User: The target is a bacterial DUF2470 domain-containing protein: MAKKTLHTWEIDEIVQHMNEDHEDSLLLYARHHGGHTDAIEATLIDISQEACTLCIKALEGIKSVTIRLKRPVSDIKEAERGMVEMHFDALQGESFKSLERDLNAND

The starting minibinder is: SSEQRQIVEDFIEEYEGLEAAEMAAGFLKRLAANAGKYSIKKLRRVLRKLGRTIEEQQKELIAFKASFENN

Predicted starting complex, target first:
Amino acid sequence: MAKKTLHTWEIDEIVQHMNEDHEDSLLLYARHHGGHTDAIEATLIDISQEACTLCIKALEGIKSVTIRLKRPVSDIKEAERGMVEMHFDALQGESFKSLERDLNAND
Amino acid sequence: SSEQRQIVEDFIEEYEGLEAAEMAAGFLKRLAANAGKYSIKKLRRVLRKLGRTIEEQQKELIAFKASFENN
Repeated sequence: MAKKTLHTWEIDEIVQHMNEDHEDSLLLYARHHGGHTDAIEATLIDISQEACTLCIKALEGIKSVTIRLKRPVSDIKEAERGMVEMHFDALQGESFKSLERDLNAND
Repeated sequence: SSEQRQIVEDFIEEYEGLEAAEMAAGFLKRLAANAGKYSIKKLRRVLRKLGRTIEEQQKELIAFKASFENN
């Protein structure tokens, strides 16, 4: 059972950085990866080796969602890669949905 | 048909090397394999939109990495 590869100070730094500088990314994670298309705000509250946990504000209230990371994270550099990957996976996914609608439109 | 497929293949080659384009590779491979289902006009329209999206995402990717490094 591999746990505690992120130190508390690393978790705190990742959480602070994402909440201060990447609020739009967190909302995108909540909507796309978490499936909460009604989310209007999202904050990062925890990250572990295999998952991150968001606090989501939606019309129906506040809830938390856990999103699994594609690859294990053991330090800040790997967290950066994971957050970048999640951001652009979601952007590409949303763009592809729009393009597929255009392809399937009545022609 | 080979013309529709070639249009998609030319697009893939045009954006080769961009990280944002590599993230779109799965979509592009499926589009190339199914290109004959669509008119040339529709393919060009869809690929034009994708090209602008790739260019925008490439800029955001560079900015995201720079922000995270926060030197």

How does it sit?

Expert: Its second and third helices lie against a largely helical site. Binder F64 and F68 cover a patch around target H17, H22 and V84. In the middle, binder M23 and Q57 meet target F88 and Q92. Farther along, binder F27, K42 and K49 reach the target stretch from F96 to A105. All structures, and all verdicts on binding, are computed rather than measured.

User: What does M23S+L61Y do to the binder?

Expert: It scores level with the start, which remains the baseline. S23 gives up target F88 but hydrogen-bonds to Q92, while Y61 spans target V84 and F88. Gains and losses may cancel.

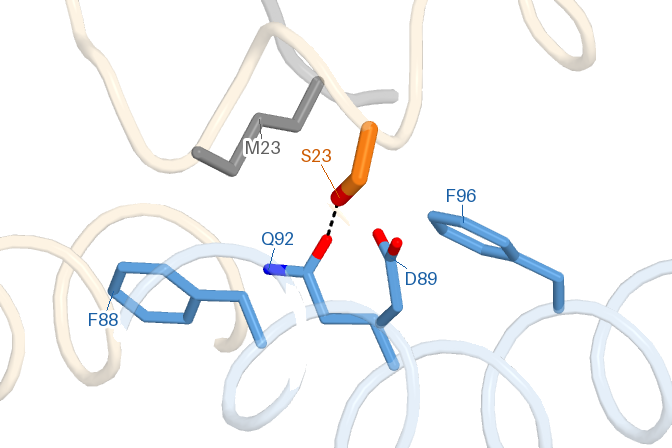
M23S near target F88, Q92 and F96, with the old side chain gray, the new orange and target residues blue. Each close-up shows one of several predicted models, with close polar atoms joined by dashes; some don't hold up in repeat predictions, and the text doesn't count them.

User: And L61F+S67D?

Expert: This variant scores below the baseline. Originally, L61 touches target F88, and S67 grazes target H17, D21 and H22. Aspartate might repel D21, but there is no reliable pose to check.

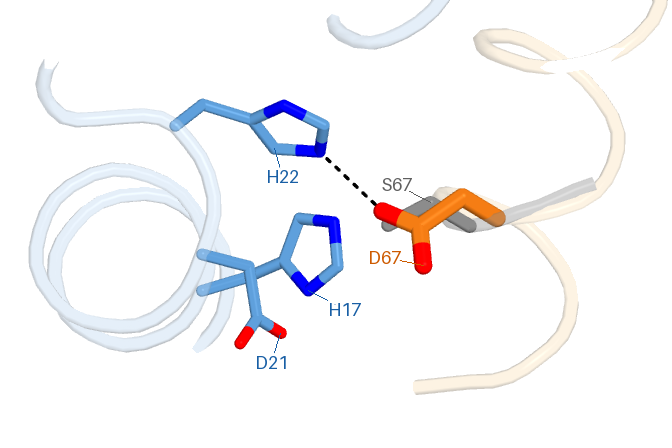
S67D beside target H17, D21 and H22.

User: What about F27Y, in helix 2?

Expert: It scores far above the start and becomes the baseline. The ring keeps target F96 and L99, leaves L103 and gains a hydrogen bond to E100. Tyrosine seems suited to a greasy patch with an acidic edge.

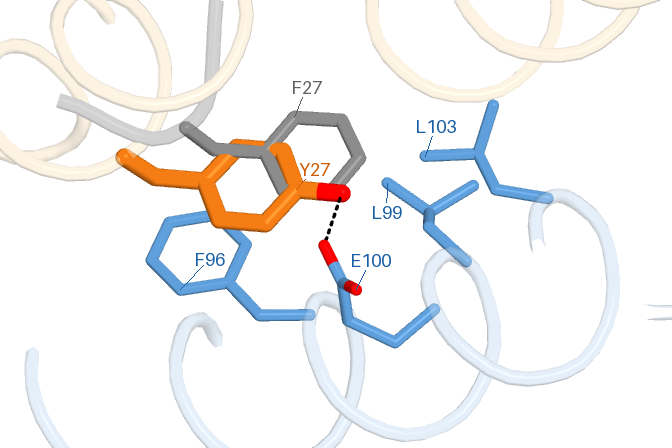
F27Y among target F96, L99, E100 and L103.

User: E60Q, in helix 3?

Expert: It underperforms in silico. Both side chains rest on target F88, so the contacts leave the cost of removing the charge unexplained.

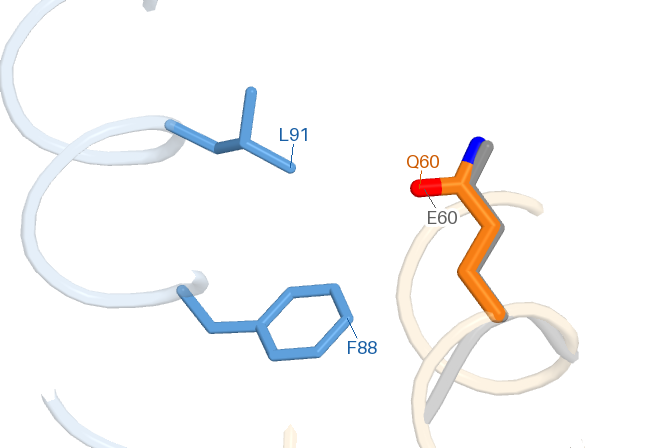
E60Q beside target F88 and L91.

User: How does A20F+F64S fare?

Expert: It scores below the baseline. F20 lies against target Q92, replacing a backbone hydrogen bond. F64 fills a site lined by target H22, S25, V84, H87 and F88, which serine hardly reaches, plausibly the greater cost.

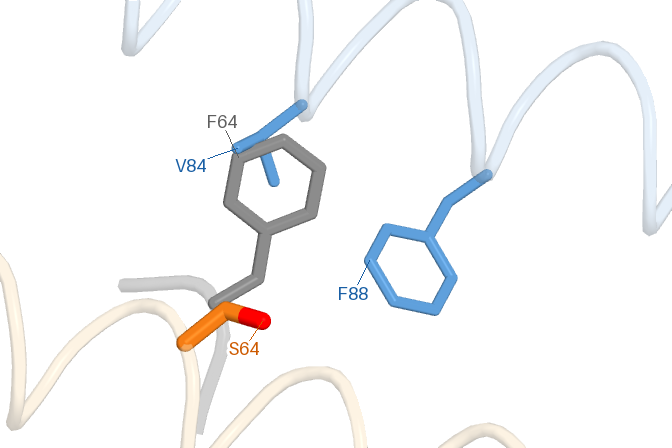
F64S near target V84 and F88, with the old binder overlaid on the new pose.

User: A24L+Y27F?

Expert: The pair underperforms in silico. Both positions still touch target F96, but their hydrogen bonds to target Q92 and E100 disappear. That fits a useful tyrosine hydroxyl, though L24 may contribute.

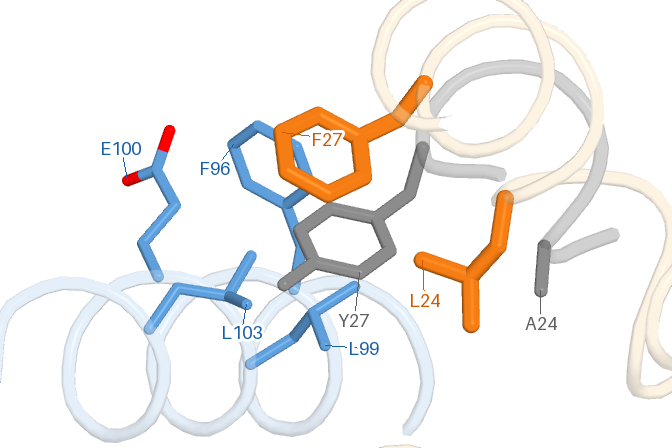
A24L+Y27F near target F96, L99 and E100, with the old binder overlaid on the new pose.

User: What happens with Y38N+K42Q?

Expert: It scores far below the baseline. Loop residue 38 still touches target L103. K42 hydrogen-bonds to the target backbone at L103 and A105, whereas Q42 holds only L103. Binder Y27 also loses its bond to target E100, so the damage may be spread out.

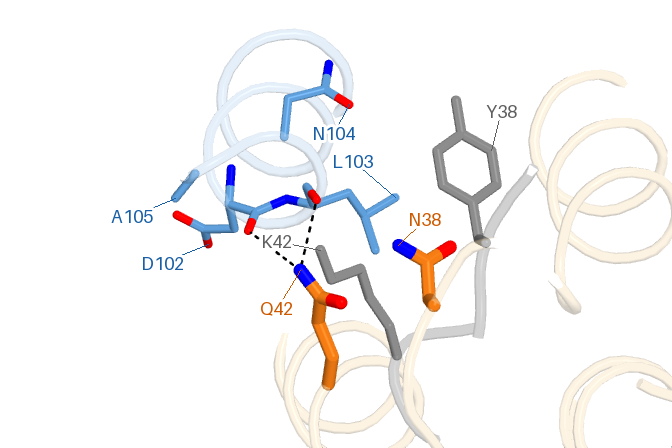
Y38N+K42Q around target L103 and A105.

User: F68N, near the end of helix 3?

Expert: It underperforms heavily in silico. Asparagine hydrogen-bonds to target H17 and keeps E80 but loses M18, while binder S67 loses its own bond to H17. A small amide apparently cannot replace the ring's broad surface.

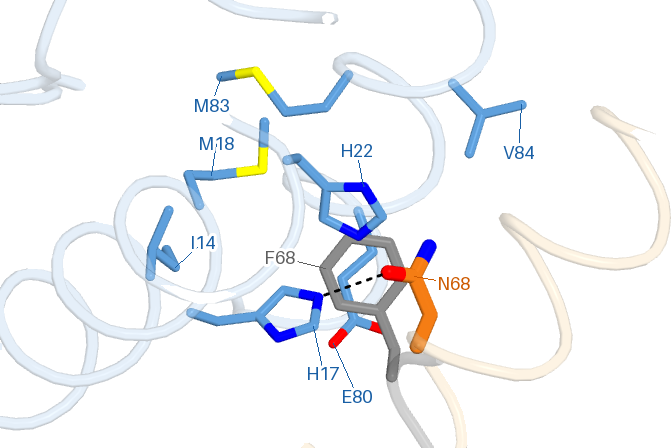
F68N facing target H17, M18 and E80.

User: And A20I+A32L, both in helix 2?

Expert: This variant outperforms the baseline in silico, and both swaps carry forward. I20 trades a backbone bond to target Q92 for nonpolar contact with F88. Position 32 has no lasting target contact either way, making I20 the likelier, though unproven, contributor.

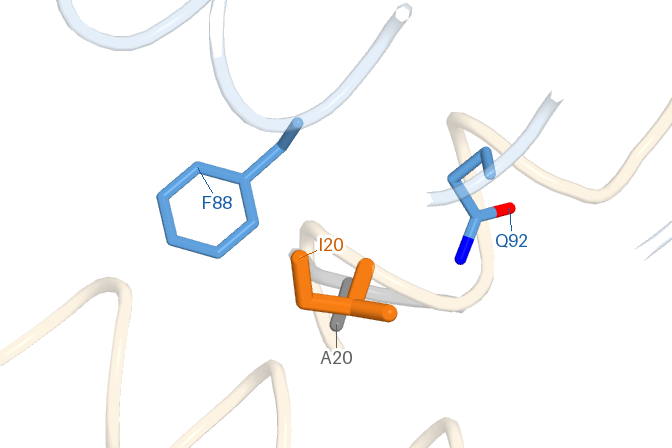
A20I beside target F88 and Q92.

User: F64E+F68Y?

Expert: It scores far below the new baseline. E64 merely brushes target V84, and Y68 leaves target H17 and M18, resting on E80 and V84. A carboxylate probably suits the site vacated by F64 poorly, though either swap could matter.

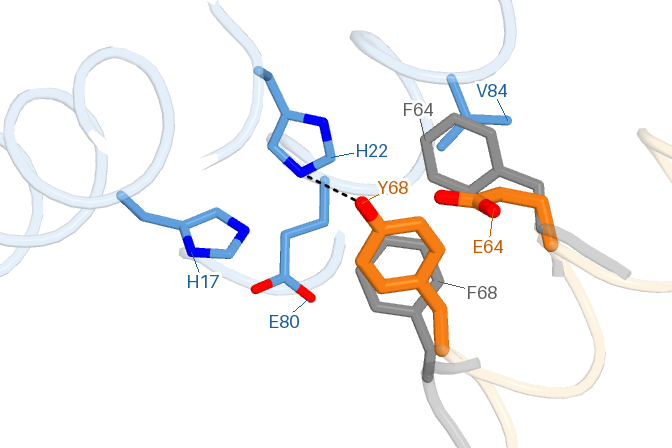
F64E+F68Y near target H17, H22, E80 and V84, with the old binder overlaid on the new pose.

User: What about K49F+Q57I, in helix 3?

Expert: It underperforms by a wide margin in silico. No dependable pose emerges, but these nonpolar side chains cannot reproduce K49's salt bridge to target D102 or Q57's hydrogen bonds to target Q92 and S95.

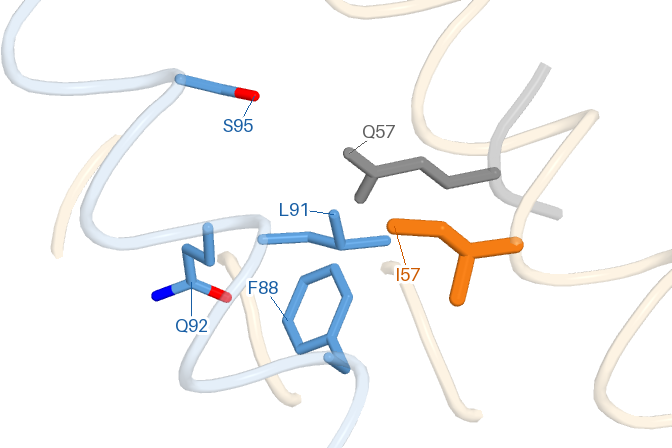
Q57I among target F88, L91, Q92 and S95.

User: I20F+L61S?

Expert: This scores far below the baseline. Both positions still touch target F88, and F20 adds a backbone bond to target Q92. However, binder A24 loses its bond to Q92 and binder F64 leaves F88, suggesting a poorer fit around that ring.

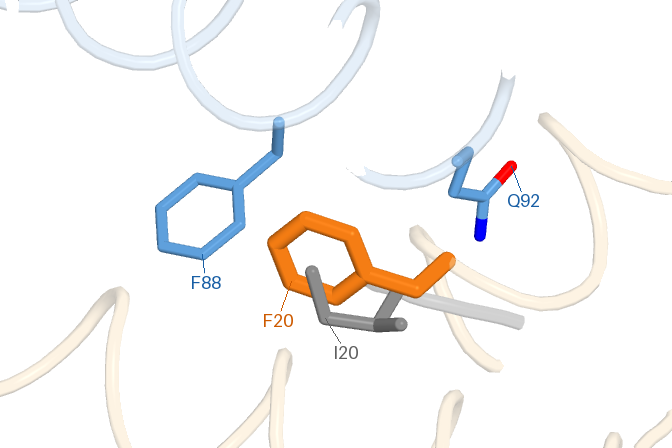
I20F beside target F88 and Q92.

User: How does F11V+T53H do?

Expert: It scores above the baseline and replaces it. In helix 3, T53 only skims target S95, whereas the longer histidine lies against it and forms a hydrogen bond. That may explain the gain, although V11, with no stable target contact in helix 1, is not tested separately.

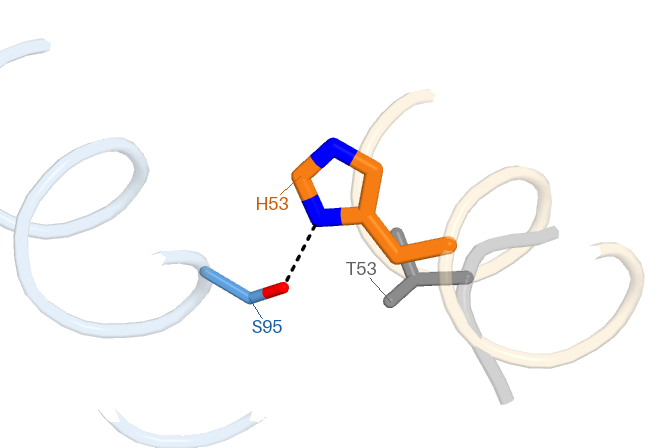
T53H beside target S95.

User: E60D+F64H?

Expert: The pair strongly underperforms in silico. D60 retains target F88. H64 hydrogen-bonds to target S25 but loses M18, H22 and V84, suggesting that a smaller, polar ring fills this site less well.

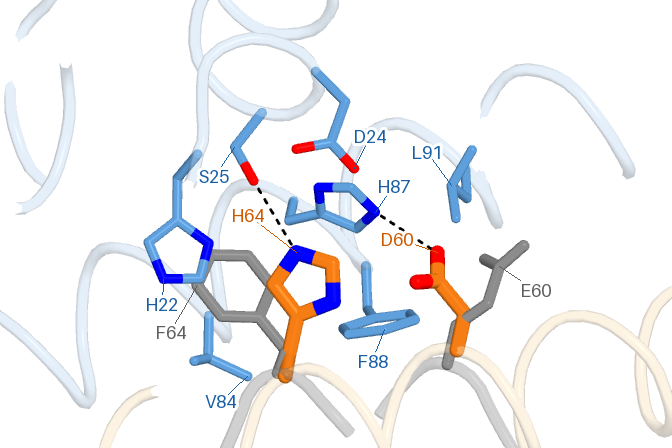
E60D+F64H near target H22, S25, V84, H87 and F88.

User: What does K42Q do alone?

Expert: It scores below the baseline. Glutamine keeps the backbone bond to target L103 but loses the packing there and the bond to A105. Lysine's reach and charge probably suit the exposed carbonyls at this helix end.

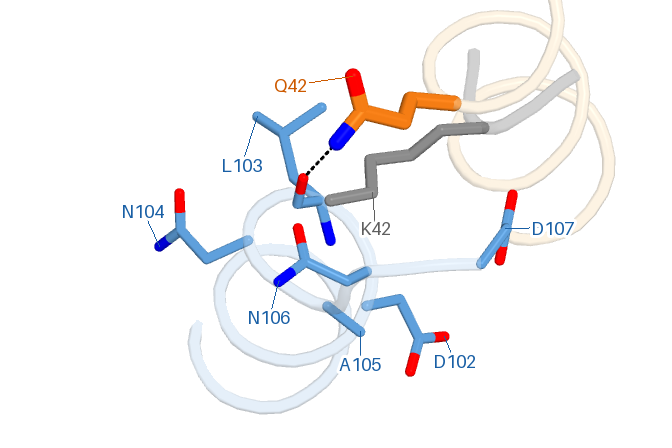
K42Q along target D102 to D107.

User: And K42N+R45H?

Expert: It underperforms in silico. N42 preserves both backbone bonds, and H45 hydrogen-bonds to target D102, which R45 scarcely reaches. Binder H53 loses packing against target S95, but the contacts explain little. Removing positive charges near an acidic target stretch may matter.

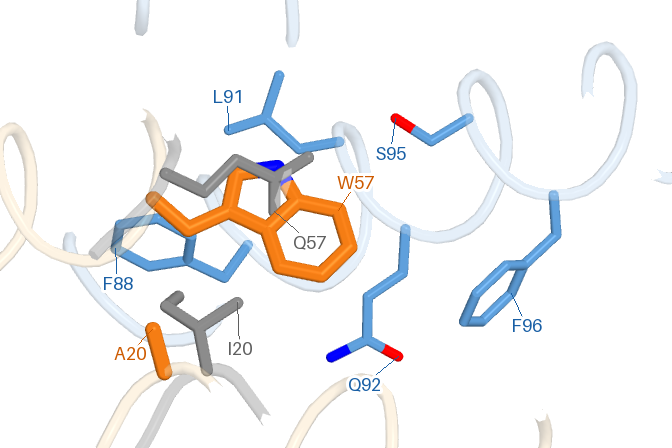
Q57W+I20A near target F88, L91, Q92 and S95.

User: What about that pair of swaps at positions 20 and 57, I20A+Q57W?

Expert: It scores far below the baseline. A20 loses target F88. W57 spreads over target F88, L91, Q92 and S95 without glutamine's hydrogen bonds, and its bulk may disturb helix 2, where A24 loses target F96.

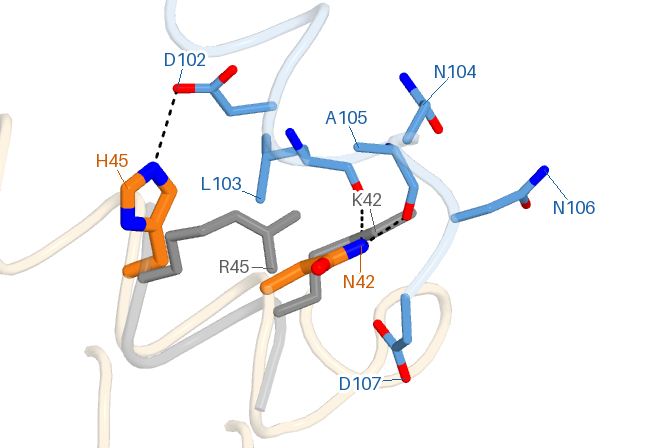
K42N+R45H along target D102 to D107.

User: Q57E?

Expert: It underperforms sharply in silico. Glutamate keeps target F88, L91 and the bond to S95 but loses the bond to Q92, and binder H53 loses its bond to S95. With shape nearly unchanged, the added charge or missing hydrogen-bond donor is the likely cause.

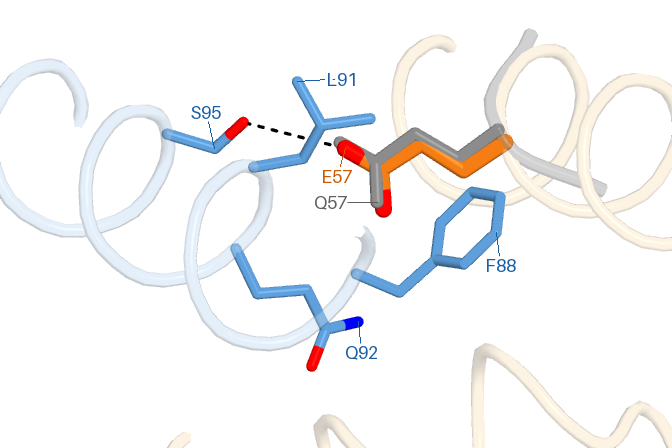
Q57E among target F88, L91, Q92 and S95.

User: Which design is best overall?

Expert: F11V+A20I+F27Y+A32L+T53H, which scores far above the start and has a confidently predicted interface: SSEQRQIVEDVIEEYEGLEIAEMAAGYLKRLLANAGKYSIKKLRRVLRKLGRHIEEQQKELIAFKASFENN

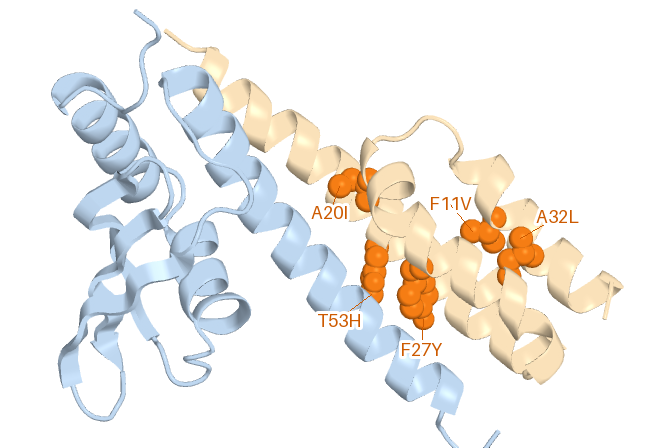
The final complex, with the target pale blue, the binder pale orange and side chains changed from the start as orange spheres.

User: What does this target want from a binder?

Expert: The predictions favor phenylalanines at binder 64 and 68 for the patch around target H17, M18 and V84, and aliphatic I20 and L61 around target F88. They also favor well-placed polar groups: Y27 for target E100, neutral Q57 for target Q92 and S95, probably H53 for S95, K42 for the target backbone and K49 for target D102. Single swaps support Y27, K42, Q57, E60 and F68, while the rest is inferred from pairs.

They disfavor small or polar replacements for those phenylalanines, an acidic or hydrophobic residue at 57, and neutralizing K42 or E60. A new hydrogen bond is not expected to help when it costs broad nonpolar contact.